# Designing a minibinder against a Thermoplasma HxlR-type protein

The target is an HTH hxlR-type domain-containing protein from Thermoplasma.

Target sequence: MDKGETCPIVEAIREVGNENDLLVIRFLSDGSLGFNDMLRMAGNMSPKTLSNTLKRLQEKGIIARNVVSTQPFRVMYSLTQKGMDLKVVLNDLKAWGSKWLMTYNSYYVTNSQDSL

Starting binder sequence: MSPEELTRIYDEVKEEALALVRRELEAEGIPPAKLEELVEQAEMMLKHGFEVASPIFRAQGGSDEDEAAFKRLMEDVMAEVRREVARRARAQ

Computed backbone of the complex, before any changes:
């Protein structure tokens, strides 16, 4: 079990191994975004799923929610330092995925951002 | 503001927002099945906005100015939801 004998990799997977968690962290890697911005980027993710993902990441201290204006009301999400430290992990996953997975899927997955 | 006051205002804005979304989608000729899906998504977006906004106003008193500010804030959420639903209606 995990009591007193934990592997840091297993703990990291428990923390952020959810695909939706990683997608949101990836979205926020380039800067702050609002809820609807992330819905547009996520494609098929329901608003309920995104809302729950944001709550989970906020509870884990990976993202912060900031009210940037109240007139008009505007809320932005950004990575905390804990979340920013995951950028290296995400960059390595991206590199690995690009090398091994995207060559046979890149033209058929269609929802990646333009190949930049 | 109390949870009851916040919920009352939210329910009023939600009812208005969903009625407007429905009328706008009908005016665009959105098929009934897709229309109901989009209305459900609109409600989920409004609920998210309420969950974000309500803690801000629970710490404040229940003055008429506080109620007006919360209502205005929820109307901003409604405007964003209407724009996003319109975008989704056209994306498919």
């Amino acid at each position: 079990m995990d009591k007193g004998e934990t592997c840091p990799i297993v703990e990291a997977i428990r923390e952020v191994g959810n695909e939706n968690d990683l997608l949101v962290i990836r979205f926020l890697s380039d800067g702050s975004l609002g809820f609807n911005d992330m819905l547009r980027m996520a494609g098929n993710m329901s608003p309920k799923t995104l809302s729950n993902t944001l709550k989970r990441l906020q509870e884990k201290g990976i993202i912060a929610r900031n009210v940037v204006s109240t007139q008009p009301f505007r809320v932005m999400y950004s990575l905390t330092q804990k979340g920013m430290d995951l950028k290296v992990v995400l960059n390595d996953l991206k590199a690995w995925g690009s090398k091994w997975l995207m060559t046979y899927n890149s033209y058929y997955v269609t929802n990646s951002q333009d190949s930049l | 503001m109390s949870p009851e006051e916040l919920t009352r205002i939210y329910d009023e804005v939600k009812e208005e927002a969903l009625a407007l979304v429905r009328r706008e989608l009908e005016a665009e000729g959105i098929p009934p099945a897709k229309l109901e899906e989009l209305v459900e998504q609109a409600e989920m977006m409004l609920k998210h906005g309420f969950e974000v906004a309500s803690p801000i106003f629970r710490a404040q008193g229940g003055s008429d100015e506080d109620e007006a500010a919360f209502k205005r804030l929820m109307e901003d959420v409604m405007a964003e939801v209407r724009r996003e639903v319109a975008r989704r209606a056209r994306a498919q």

All structures and binding outcomes here are computed predictions, and none has been measured in the laboratory.

## The contact with target F73

What does A53L do to a binder alanine in helix 2 that rests against target F73? The variant is predicted to bind far worse than the starting design. It has no reliable placement on the target, which suggests that the space beside the aromatic ring fits a methyl group but not a leucine.

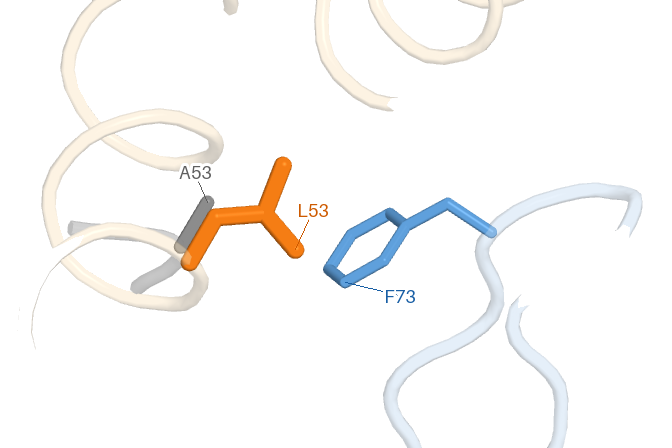
A53L beside target F73, with the old side chain in gray, the new one in orange and the target residue in blue. Each close-up shows one of several predicted models, with close polar atoms joined by dashes; a bond that most other predictions lack is treated as absent in the text.

Binder L73 touches the same ring from helix 3, so how does L73D fare? It is far inferior by the score, and no dependable complex emerges. Aspartate probably removes a hydrophobic contact while putting a charge where water cannot easily reach it.

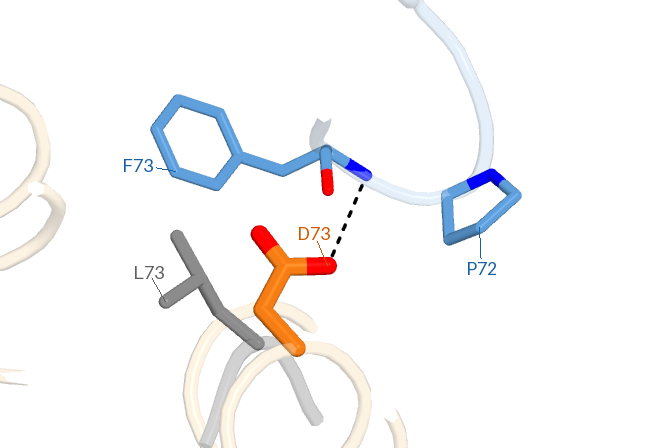
Binder mutation L73D with target P72 and F73.

What if that leucine on target F73 becomes a neutral amide, through L73N? Predicted binding is again far worse, with the binder's position uncertain. Charge alone therefore cannot explain both results, and the likelier reading is that this position needs a nonpolar side chain.

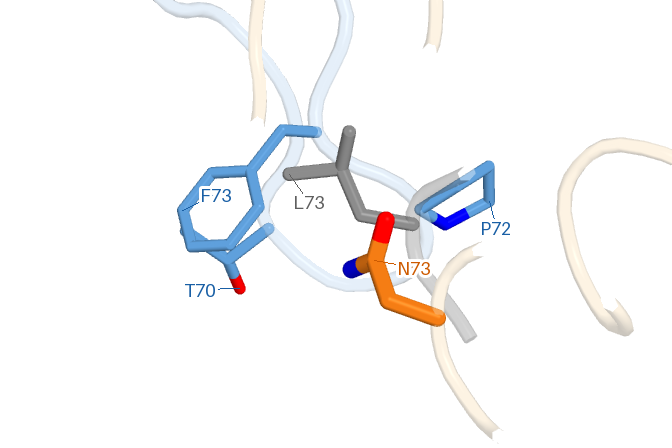
Binder mutation L73N with target T70, P72 and F73.

## The target helices bearing R40, P47 and K55

In binder helix 2, Q41 lies against target P47 and E51 forms a salt bridge with target K55. What follows from Q41N+E51R? The pair is far inferior by the score and yields no trustworthy binding mode. Arginine would face a like charge and asparagine has less reach than glutamine, but the two effects cannot be separated.

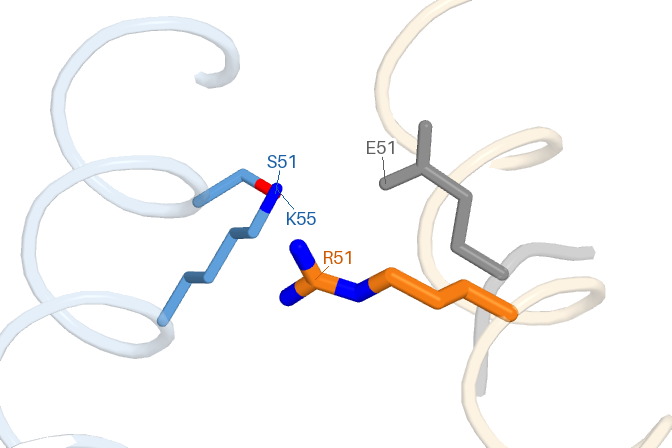
E51R with target S51 and K55.

How does E84R affect a helix 3 glutamate that touches target N36 and pairs with the charge of target R40? This variant is predicted to bind far worse and cannot be placed with confidence. A plausible cause is that attraction to the target arginine turns into repulsion.

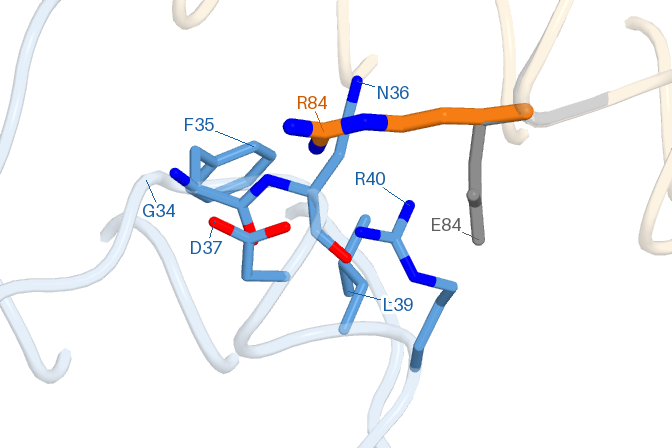
E84R laid onto the earlier design's pose, near target N36, D37, L39 and R40.

Binder M44 covers target P47 and K48, while binder H48 contacts target F35 and S51 and hydrogen-bonds to S51 and Y77. What happens with M44Y+H48M? By the score, the result is far inferior, and the bound arrangement is unresolved. Methionine cannot reproduce the histidine's hydrogen bonds, although the bulky tyrosine could also be responsible.

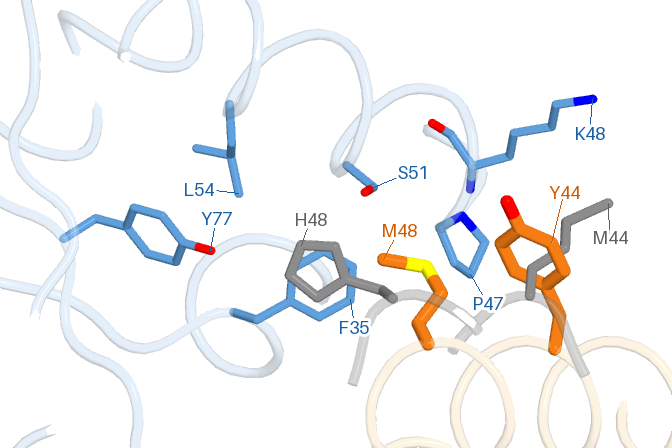
M44Y+H48M among target F35, P47, K48, S51 and Y77.

Binder I30 sits in a loop with no lasting target contact, whereas binder E84 meets target N36 and R40. Does the conservative pair I30L+E84D change anything? It makes predicted binding far worse, leaving no credible pose. The shorter aspartate may hold its charge in an unsuitable spot, though an effect of the loop mutation on the binder's fold is not excluded.

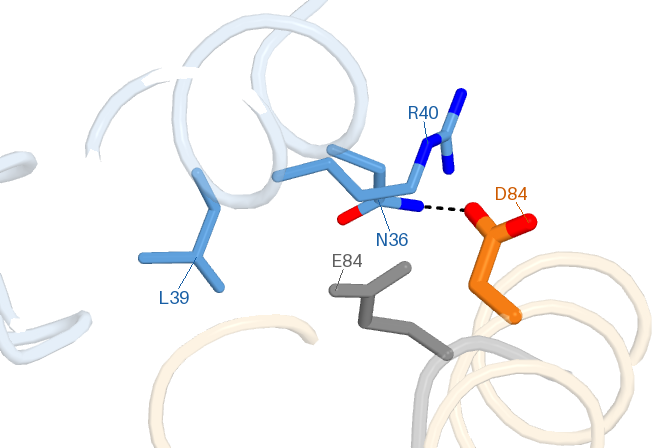
E84D with target N36, L39 and R40.

What comes of M45W, at a binder methionine in helix 2 that nestles against target L39 and P47? The variant is far inferior by the score. No convincing complex forms, perhaps because a rigid indole cannot fit where a slim, flexible chain does.

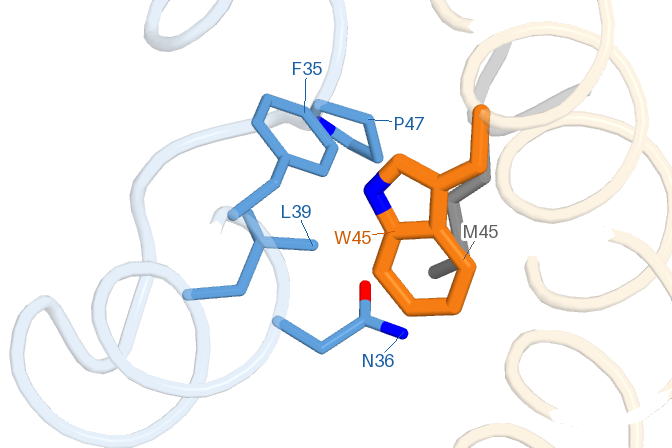
Binder mutation M45W laid onto the earlier design's pose, with target F35, N36, L39 and P47.

Binder V52 leans on target R65 and V75, and binder R87 touches target R40 despite their like charges. How does V52A+R87E compare? It is predicted to bind worse, so the starting design remains the current lead. A52 contacts target R65 and F73 but not V75, E87 finds no steady partner, and binder D76 stops packing against target F73. Thinner packing may be the cost, but neither mutation is tested alone here.

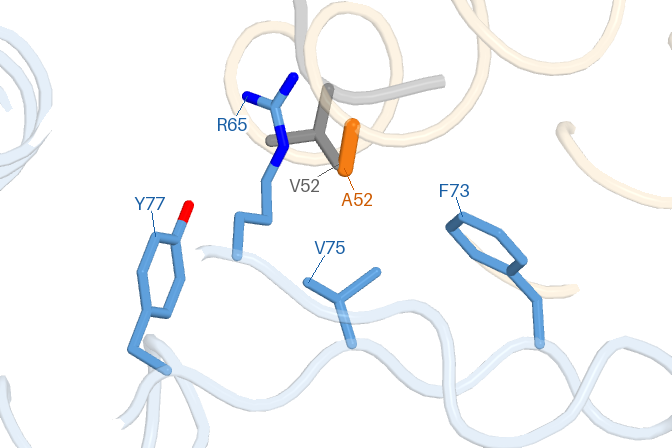
V52A with target R65, F73, V75 and Y77.

What about M44D+R87E, which replaces the binder methionine on target P47 and K48 along with the arginine beside target R40? This combination is superior by the score and becomes the current lead. D44 keeps contact with target K48, and E87 now makes a salt bridge with target R40. Binder E84 gains packing against that arginine, while binder D76 loses its packing against target F73. Acids probably suit these two basic target residues, though the credit belongs to the pair.

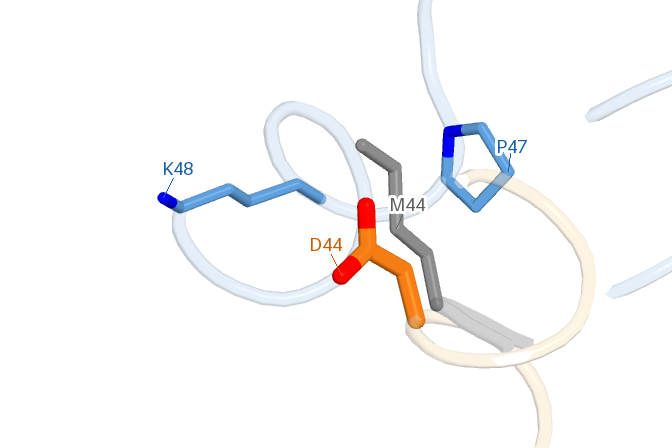
M44D with target P47 and K48.

## The target strands at R65 and V75

In the current lead, binder V52 touches target R65, F73 and V75. What is the effect of V52K? Predicted binding becomes far worse, and the binder has no well-defined position. Lysine likely brings too much length and a positive charge to a partly nonpolar patch bordered by an arginine.

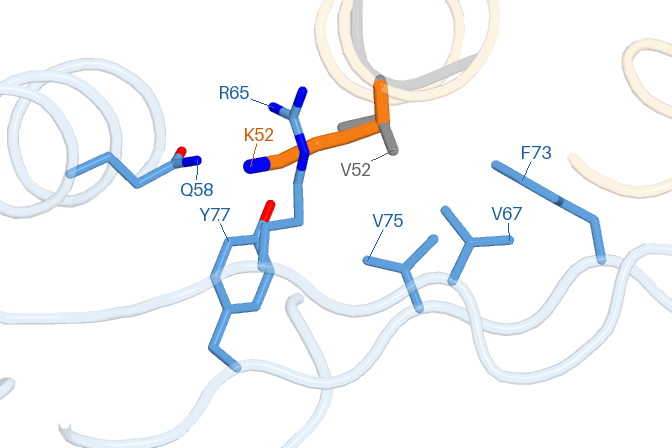
V52K laid onto the earlier design's pose, with target R65, V67, F73 and V75.

And if V52A alone trims the valine that meets those three target residues? The score is about the same, and the current lead keeps its valine. A52 touches only target R65, and binder E84 loses its packing against target R40. The valine's extra contacts appear dispensable in this background, so counting contacts would be a poor guide here.

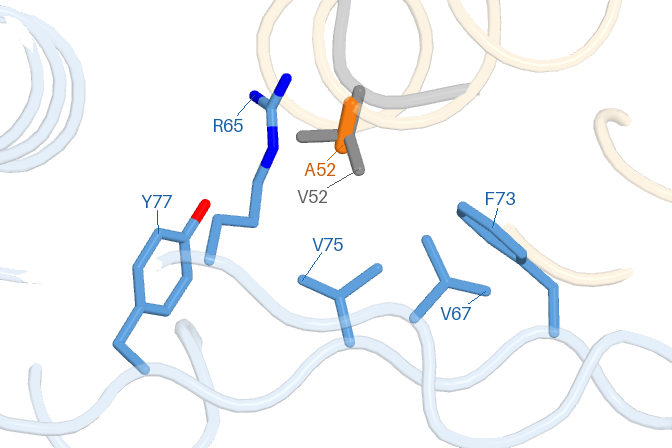
V52A with target R65, V67, F73, V75 and Y77.

## Target R40, K55 and the loops

Binder E84 lies against target N36 and R40 and forms a salt bridge with the latter. How does E84M fare? It is predicted to bind better and is carried forward. M84 retains both neighbors and adds target L39. Binder R88 gains a hydrogen bond to the backbone of target G43, while binder R83 comes near the like charge of target R40. The added hydrophobic contact plausibly outweighs the lost salt bridge, especially with binder E87 already pairing with that arginine.

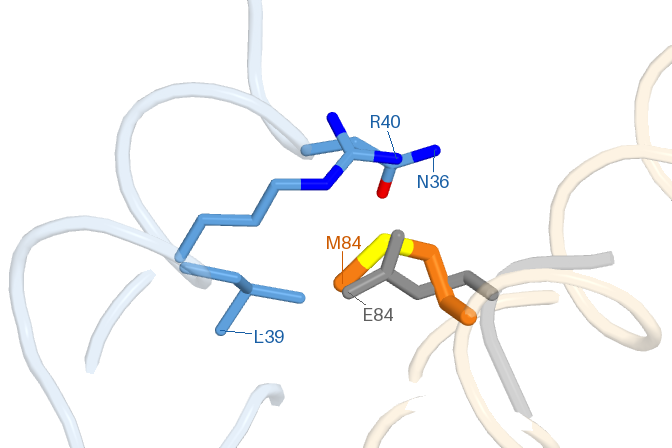
E84M with target N36, L39 and R40.

What does E87R+R88K do, given that binder E87 pairs with target R40 and binder R88 hydrogen-bonds to the backbone of target G43 and M45? The variant is far inferior by the score, with no reliable docking. Arginine would restore a like-charge encounter and lysine offers fewer hydrogen-bond donors than arginine, so either mutation could contribute.

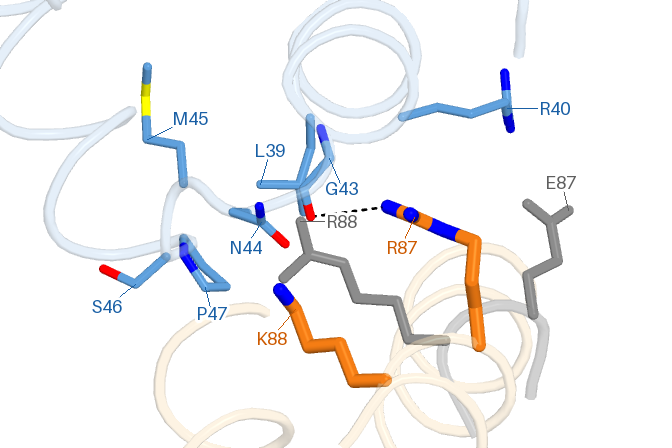
E87R+R88K with target R40, G43, N44 and M45.

Binder E51 bridges to target K55, and binder R83 sits near target R40. Where does E51P+R83K take the design? It is predicted to bind far worse. The binder adopts a different pose, in which P51 only grazes target N36 and K83 has no consistent partner. Proline removes the charge and may distort helix 2, although its effect is not isolated.

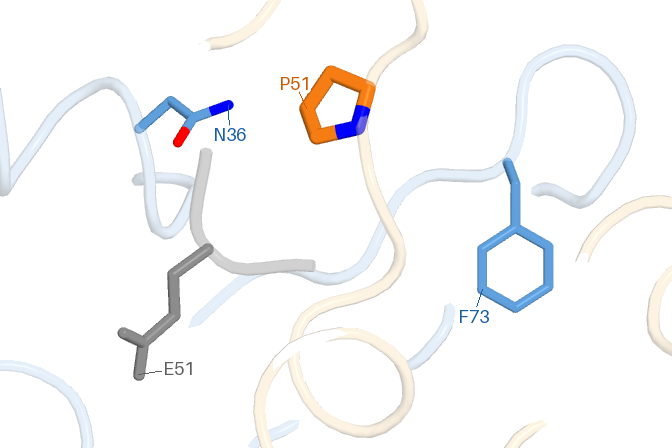
E51P with the old binder laid onto the new pose, near target N36 and F73.

Binder Q41 rests on target P47, while binder D76 only brushes target P72 and F73. What results from Q41D+D76Q? The variant is superior by the score and takes over as the current lead. D41 still meets target P47, and Q76 settles against target P72 and F73, hydrogen-bonding to the F73 backbone. Binder I56 gains target T70, binder R83 is no longer close to target R40, and binder R88 loses its bond to target G43. The longer, neutral glutamine seems to suit this loop, but D41 may share in the gain.

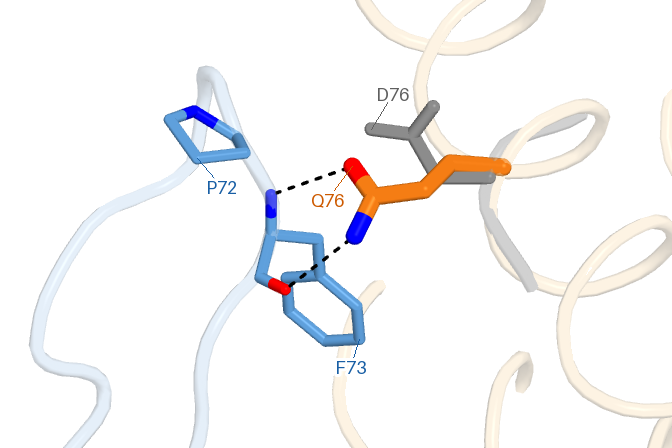
D76Q with target P72 and F73.

Binder R88 still hydrogen-bonds to the backbone of target M45, so what does R88Y bring? Predicted binding is far worse. Y88 lies against target L39 without that bond, binder I56 trades target T70 for F73, and binder V77 loses target F73. The arginine's backbone contact may help seat helix 3, with consequences across the interface.

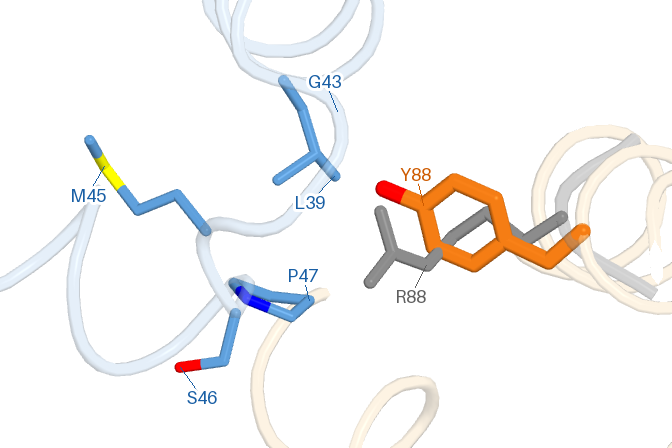
R88Y with target L39, G43, M45, S46 and P47.

How does the design respond when E51Y replaces the binder's salt-bridge partner for target K55? The score is essentially unchanged, and the mutation is not kept. Y51 lies along the target lysine, so contact between the ring and the lysine's carbon chain may compensate for the lost charge pair.

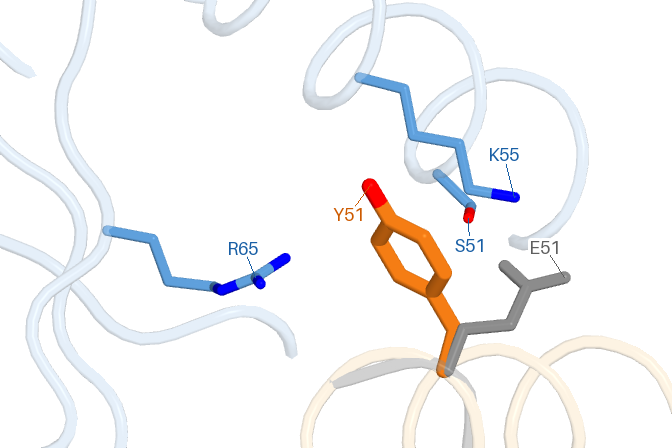
E51Y with target S51, K55 and R65.

Binder M84 touches target N36, L39 and R40, and binder R88 holds the backbone of target M45. What does M84Y+R88V do? It is predicted to bind about as well as the current lead, which stays in place. Y84 contacts target L39 and R40, while V88 makes no stable contact. The backbone bond is thus not essential in this combination, and the trouble with R88Y may lie more in the tyrosine's bulk, unless Y84 is offsetting a loss here.

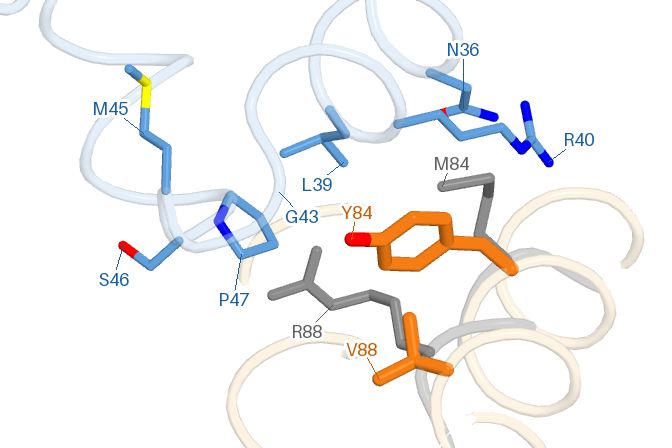
M84Y+R88V with target N36, L39, R40, G43 and M45.

## The whole interface

The best design carries Q41D+M44D+D76Q+E84M+R87E. It is predicted to bind far better than the starting design, and its interface is modelled with confidence.

Final binder sequence: MSPEELTRIYDEVKEEALALVRRELEAEGIPPAKLEELVEDAEDMLKHGFEVASPIFRAQGGSDEDEAAFKRLMEQVMAEVRRMVAERARAQ

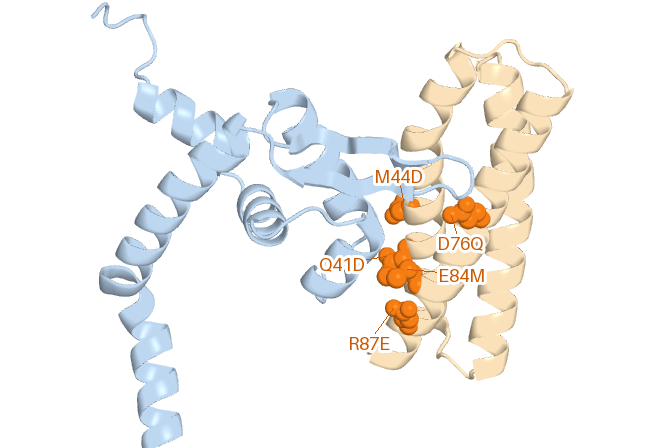
The final complex, with the target in pale blue, the binder in pale orange and the side chains that differ from the start as orange spheres.

The predictions favor a snug nonpolar surface around target F73, formed by binder V52, A53, L73 and V77, with I56 on target V67 and T70. Position 53 appears to need a small side chain and position 73 a hydrophobic one, while position 52 can tolerate alanine but not lysine. Binder Q76, introduced alongside D41, bonds to the backbone of the same target loop.

Along the target helices, the favored design keeps flexible binder M45 on target L39 and P47, and binder H48 bonded to target S51 and Y77. Acidic binder D44 and E87 face target K48 and R40, and binder M84 reaches target L39. Binder position 51 accepts glutamate or tyrosine against target K55. At binder position 88, arginine holds the target backbone, though valine is tolerated together with Y84.

The predictions argue against large side chains at binder position 53, tryptophan at 45, tyrosine at 88, polar residues at 73 and new positive charges facing target R40 or R65. Arginine or proline at binder position 51 and the loss of H48 also look unfavorable, though that evidence comes only from paired mutations.